Researcher: The binder, a nanobody, covers a helix and the neighbouring strand of an HMA domain-containing protein from Gemmatimonadota.

The target sequence is: MGKAGTTILCPMRTTASISGMTCAHCVRAVFTSLAGVEGIHRADVSIGRAVIEHDGTVTPEEIRDAIKVAGYDVKDIKIDGRTLPIVP

The starting nanobody is: QVQLVESGGGLVQPGGSLRLSCAASGFTLSSYIMTWVRQAPGKGPEWIADIAPNGLTIRDDSTKGRFTISRDNAKNTLYLQMTSLKPEDTALYYCTARKYRPGADPDDPDYRGPGTQVTVSS

In silico complex, binder last:
Amino acid sequence: MGKAGTTILCPMRTTASISGMTCAHCVRAVFTSLAGVEGIHRADVSIGRAVIEHDGTVTPEEIRDAIKVAGYDVKDIKIDGRTLPIVP
Amino acid sequence: QVQLVESGGGLVQPGGSLRLSCAASGFTLSSYIMTWVRQAPGKGPEWIADIAPNGLTIRDDSTKGRFTISRDNAKNTLYLQMTSLKPEDTALYYCTARKYRPGADPDDPDYRGPGTQVTVSS
């Protein structure tokens, strides 16, 4: 995390494993739900998986809820890395 | 009074390019999830790509490297840029519009255009 007086957005990649997702129809439904979530820059949705790149403001709960609204359950969520700014 | 009208189709040789347009009236296109779909003779509808209100896009893998969905909000128009066209791309191409609804079927749109024919043949 950054020091006081600096606003830091921490780009993050979150990967959700999704059960019950077996076709292109399912992929589109999950994409649609994720497209409504503030802070997502990119979503790569494929059968059984969503890789979500966001500004660090998107919680695992928000991702799980969006996917649940599309009608599918998340089996697992992995949060891949944060990049903190390097202050010279 | 809501209307979607596609244009830009026609006869093109293999390897060619086309840009399809889908002009929307009676609603603001950028408030909807916009979709391109194609249907070849004797086949069911085939989804190509979506663009969401926030600008995120998703494309079917089979045309991902050749077809690109985009929009021009000032003209209230959706586009499909097609390159490296093949005879297999011959189909009726149409656009759809839908509002996001929890649990809704993406294959059940609010609005659909009549389509524009693309024929790829030498």

Numbering runs sequentially along each chain, without an antibody scheme. How do the two meet?

Modeller: Every structure and binding outcome here is a computational prediction, not a measurement. The binder's CDR2 loop covers the target's Phe31 and reaches the strand, while CDR3 lies against target His25, Thr32 and Val69. Binder Trp47 rests on target Arg28, which forms salt bridges with binder Asp50 and Asp107.

Researcher: What does Gly103→Leu in the binder's CDR3 do?

Modeller: The design scores level with the start. Glycine only grazes target Val69, and leucine does no more despite its hydrophobic bulk. Gly103 stays.

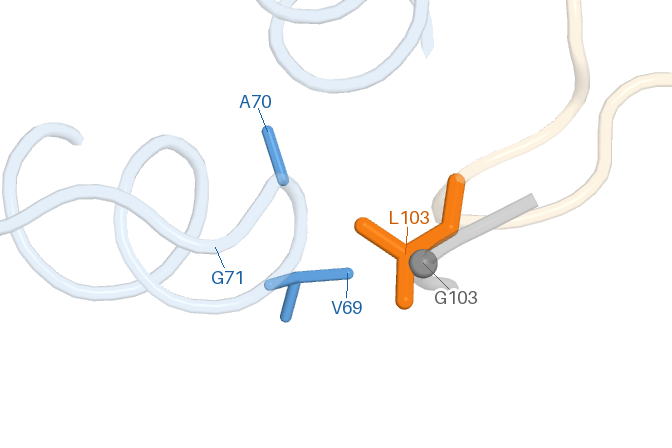
Gly103→Leu near target Val69, Ala70 and Gly71, with the old residue gray, the new one orange and the target's residues blue. Here and below, any dashes link polar atoms that lie close in one sampled model; the text goes by what most predictions agree on, which may be fewer bonds.

Researcher: And Asp105→Asn, in the same loop?

Modeller: The prediction is essentially unchanged. Aspartate lies against target His25; the neutral amide keeps that contact and adds a hydrogen bond, without evident benefit. The replacement is not kept.

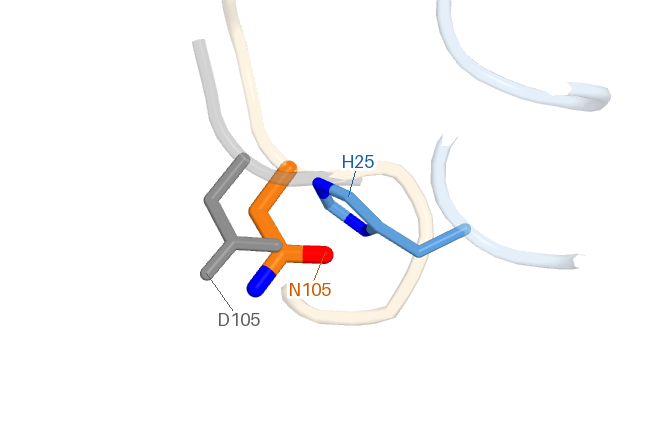
Asp105→Asn beside target His25.

Researcher: What about Gly103→Ser with Pro106→Phe, both in CDR3?

Modeller: They score about the same as the start, which remains the best design so far. Serine loses the faint contact with target Val69. Proline meets target His25 and Arg28, whereas phenylalanine meets only Arg28, and binder Asp107 loses its salt bridge. The contacts don't explain why this costs so little.

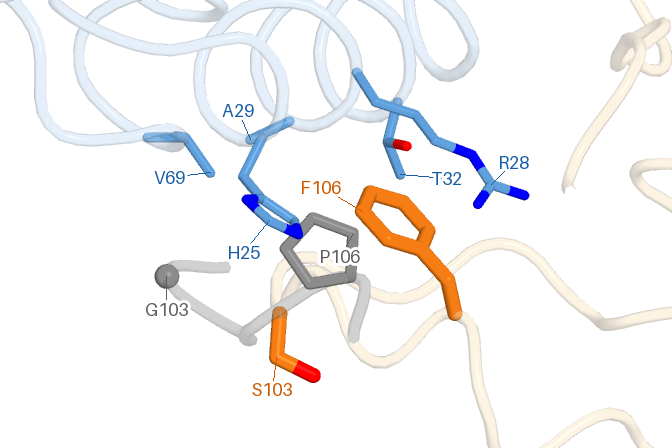
Pro106→Phe and Gly103→Ser with target His25, Arg28, Ala29, Thr32 and Val69.

Researcher: How do Thr35→Lys in CDR1 and Thr57→Gln in CDR2 fare together?

Modeller: They bring a predicted loss and are dropped. The threonines lightly touch target Arg28 and Phe31, respectively, but the new design cannot be placed reliably on the target. Lysine might repel Arg28, though neither replacement is tested alone.

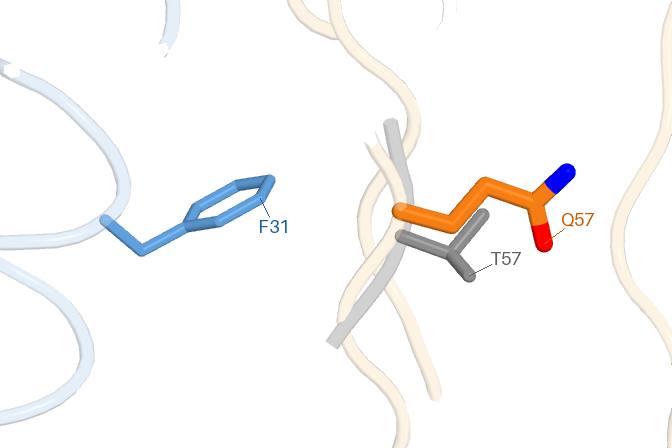
Thr57→Gln near target Phe31.

Researcher: Suppose Leu29→Phe in CDR1 accompanies Thr57→Ser.

Modeller: That is a predicted gain, and both enter the best design so far. Binder position 29 has no lasting target contact before or after. The smaller serine still brushes target Phe31 and now also Ala43. Such faint contacts hardly explain the gain, and the credit can't be divided.

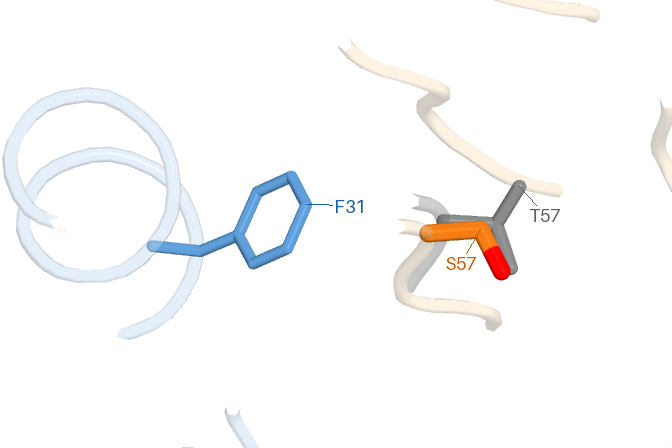
Thr57→Ser near target Phe31.

Researcher: What happens with Pro102→Phe in CDR3?

Modeller: It scores below the best design so far, so proline stays. Both residues sit against target Val69, leaving the loss unexplained by contacts. Proline's restricted backbone may help shape the loop.

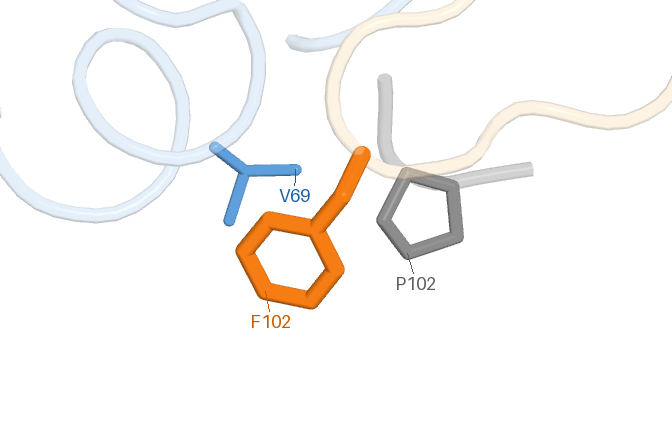
Pro102→Phe beside target Val69.

Researcher: And Ile33→Phe in CDR1?

Modeller: This scores above the best design so far and takes its place. Isoleucine contacts target Thr32, while phenylalanine spans both Thr32 and Ala35, about a helical turn apart. The broad ring probably buries more of the helix face.

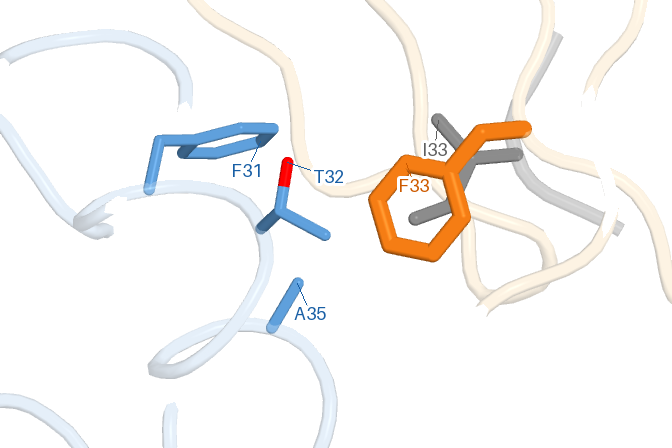
Ile33→Phe with target Phe31, Thr32 and Ala35.

Researcher: What follows from Phe33→Val together with Ile58→Asn in CDR2?

Modeller: A predicted loss, so neither is retained. Valine gives up the ring's contacts with target Thr32 and Ala35, while asparagine, like isoleucine, lies against target Phe31. Binder Asp50 and Pro106 pick up contacts with target Phe31 and Ala29, respectively. The missing ring is a plausible cause of the loss, but the pairing leaves that uncertain.

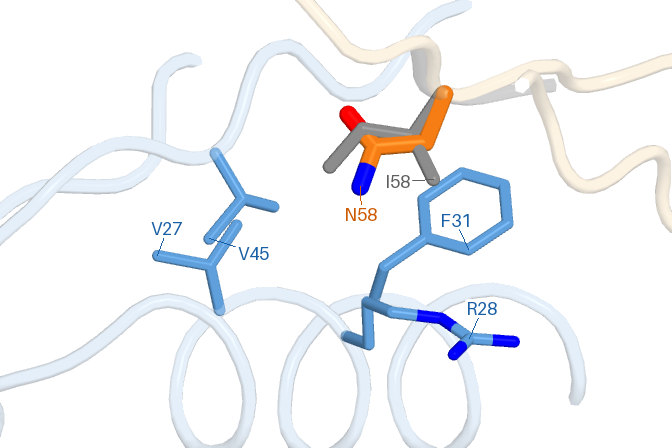
Ile58→Asn with target Val27, Arg28, Phe31 and Val45.

Researcher: How does Asp107→Met in CDR3 compare?

Modeller: It scores below the best design so far. Aspartate hydrogen-bonds to target His25 and pairs with the charge of Arg28; uncharged methionine merely skims Arg28. Binder Asp105 gains a salt bridge to that arginine, but Asp50 loses its own and Pro106 leaves target His25. Asp107 seems to help organize this polar cluster, and it stays.

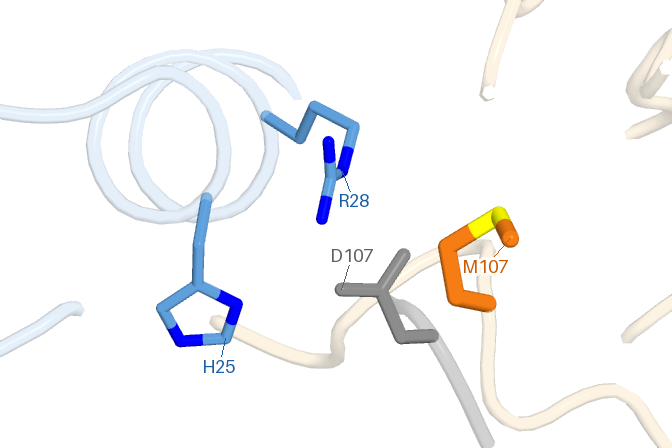
Asp107→Met beside target His25 and Arg28.

Researcher: Take Asp50→Phe in CDR2, with Asp105→Gln and Pro106→His in CDR3.

Modeller: The predicted loss is large, and all three are discarded. Beforehand, Asp50 forms a salt bridge with target Arg28, Asp105 hydrogen-bonds to target His25, and Pro106 touches both, its backbone bonding to Arg28. Afterwards there is no trustworthy arrangement to inspect. Removing two negative charges near an arginine may contribute, but no single replacement can be blamed.

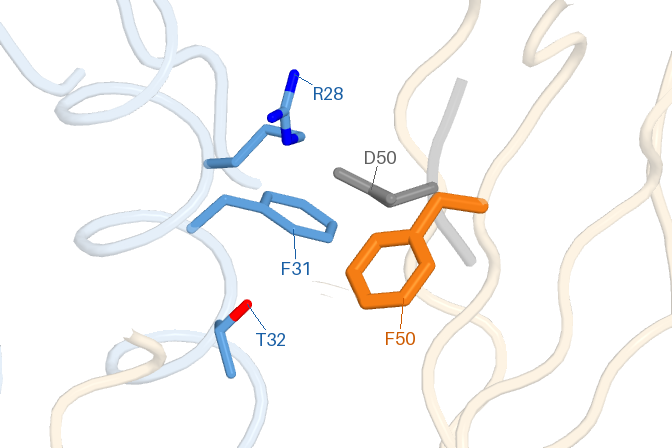
Asp50→Phe with target Arg28, Phe31 and Thr32.

Researcher: What about Ile58→Met, combined with Tyr100→Gly and Asp105→Asn in CDR3?

Modeller: The combination scores below the best design so far and is set aside. Methionine extends beyond target Phe31 to Val27 and Arg28, and binder Asp50 also gains contact with Phe31. However, tyrosine's packing against target Thr32 dwindles to a graze with glycine, and Asn105 scarcely reaches target His25, losing the hydrogen bond. Since Asp105→Asn is neutral in the starting design, suspicion falls more on the other two.

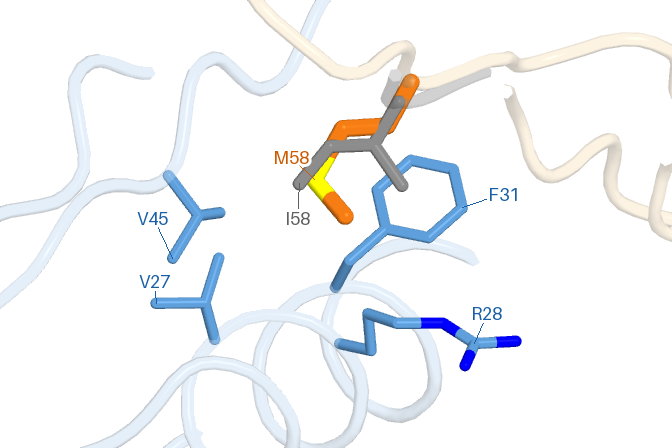
Ile58→Met with target Val27, Arg28, Phe31 and Val45.

Researcher: What does Arg98→Thr in CDR3 give?

Modeller: It gives a predicted loss, so Arg98 remains. The binder's arginine sits near the like charge of target Arg28, but also hydrogen-bonds to target Thr32. Threonine makes no stable target contact. Binder Pro106 also loses its His25 contact and backbone bond to Arg28, although Tyr100 gains target Gly36. The long side chain's interactions apparently outweigh any repulsion.

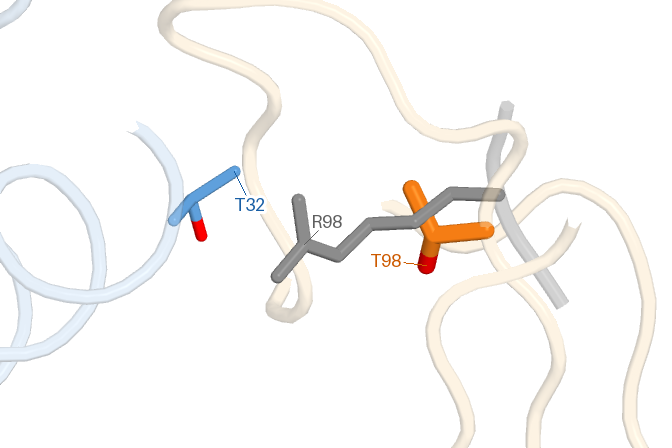
Arg98→Thr near target Thr32.

Researcher: And Ser57→Val with Ile58→Tyr, neighbours in CDR2?

Modeller: That design scores far below the best design so far, and neither replacement survives. Valine keeps serine's light touch on target Phe31 but not on Ala43. Tyrosine adds target Val27 and Arg28 to isoleucine's Phe31 contact. The contacts don't account for so large a loss, though the extra bulk might strain the loop.

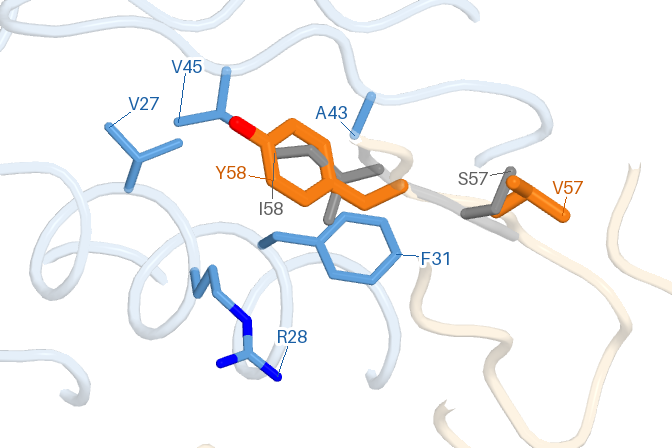
Ile58→Tyr and Ser57→Val with target Val27, Arg28, Phe31, Ala43 and Val45.

Researcher: How about Leu56→Trp, also in CDR2?

Modeller: The result is a predicted loss. Leucine lies between helix and strand, against target Phe31, Ala35, Ile40, His41 and Arg42. Tryptophan adds Leu34 and Ala43 but loses Ile40, while binder Phe33 and Asp50 gain contact with Phe31. Leucine probably fits this space better despite touching less, and it is retained.

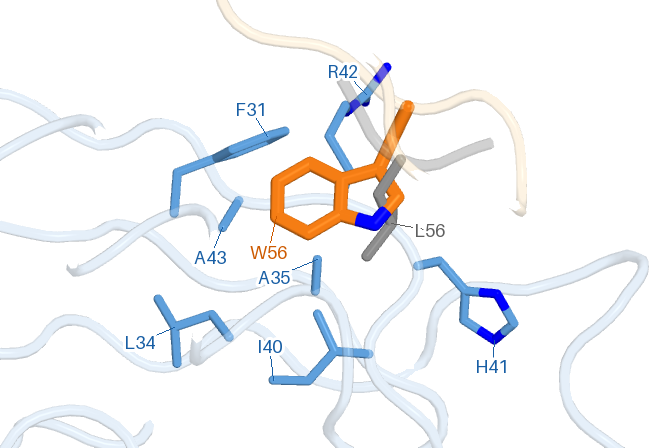
Leu56→Trp with target Phe31, Leu34, Ala35, Ile40, His41, Arg42 and Ala43.

Researcher: Where does Asp105→Glu in CDR3 land?

Modeller: About level with the best design so far, which keeps aspartate. The longer acid preserves the charge and the hydrogen bond to target His25, and giving up the packing against that ring appears to matter little.

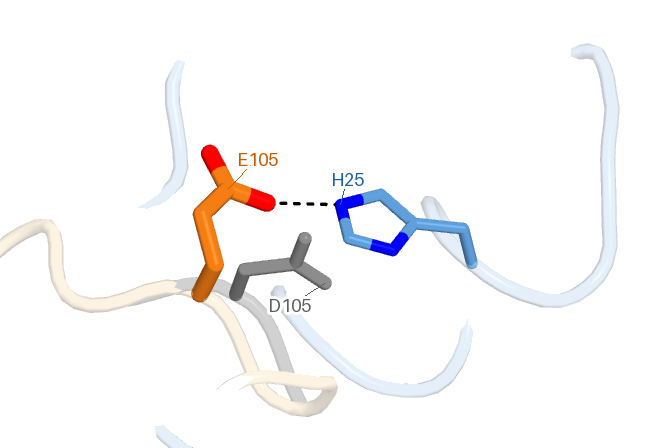
Asp105→Glu beside target His25.

Researcher: What of Ile58→Asn, with Ala104→Gly and Pro109→Ala in CDR3?

Modeller: Together they yield a predicted gain and are carried forward. Asparagine keeps isoleucine's contact with target Phe31, and also rests against target Val45 and hydrogen-bonds to its backbone. Binder positions 104 and 109 have no persistent target contact either way. Binder Asp50 gains target Phe31, Pro106 gains target Ala29, and Arg59 approaches the like charge of target Arg42.

An amide suits a strand's exposed backbone, but the CDR3 replacements may matter too. Alongside Phe33→Val, the same asparagine lacks that bond and is part of a predicted loss.

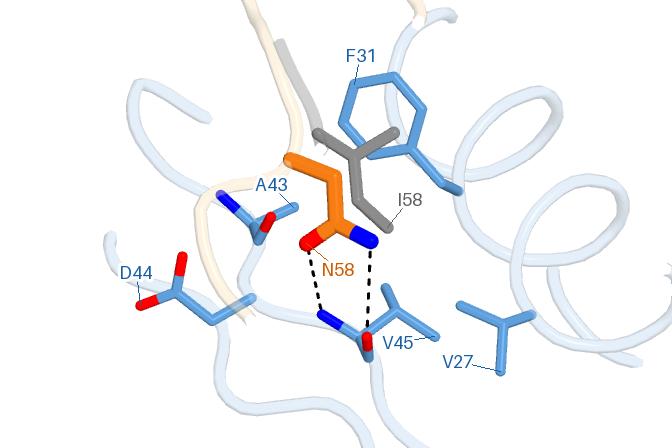
Ile58→Asn with target Val27, Phe31, Ala43, Asp44 and Val45.

Researcher: Which design is best overall?

Modeller: That one, carrying Leu29→Phe, Ile33→Phe, Thr57→Ser, Ile58→Asn, Ala104→Gly and Pro109→Ala. It scores far above the start, with moderate confidence in its predicted interface.

Its sequence is: QVQLVESGGGLVQPGGSLRLSCAASGFTFSSYFMTWVRQAPGKGPEWIADIAPNGLSNRDDSTKGRFTISRDNAKNTLYLQMTSLKPEDTALYYCTARKYRPGGDPDDADYRGPGTQVTVSS

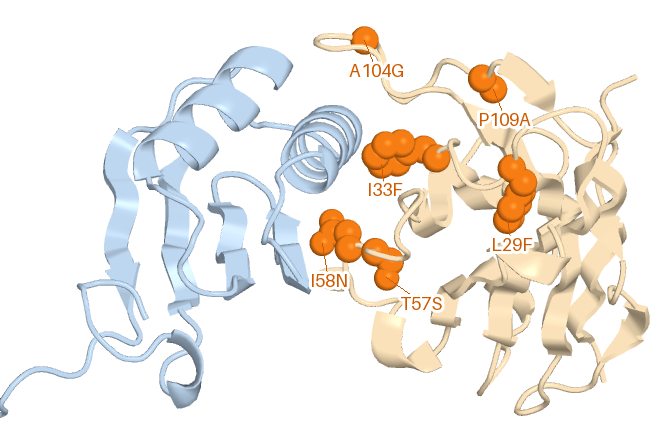
The whole final complex, with the target pale blue, the binder pale orange and side chains that differ from the start as orange spheres.

Researcher: So what does this target want from a binder?

Modeller: Around target Arg28 and His25, the predictions favor acids at binder positions 50 and 107, with Trp47 and Pro106 packed alongside. Binder position 105 is more forgiving, accepting asparagine or glutamate.

Over target Thr32 and Ala35, they favor an aromatic ring at binder position 33, the only gain traced to a single replacement. Nearby, binder Arg98 supplies a hydrogen bond and Tyr100 more aromatic packing. Toward target Phe31 and the strand, they favor a medium-sized hydrophobic residue, Leu56. A small Ser57 and a hydrogen-bonding Asn58 also look suitable, though their support comes only from combinations.

The predictions argue against removing the acids at 50 and 107, shortening Arg98, or putting tryptophan at 56 or phenylalanine at 102. More tentatively, they discourage lysine at 35 and extra bulk at 57 and 58. Touching more target residues does not by itself improve predicted binding.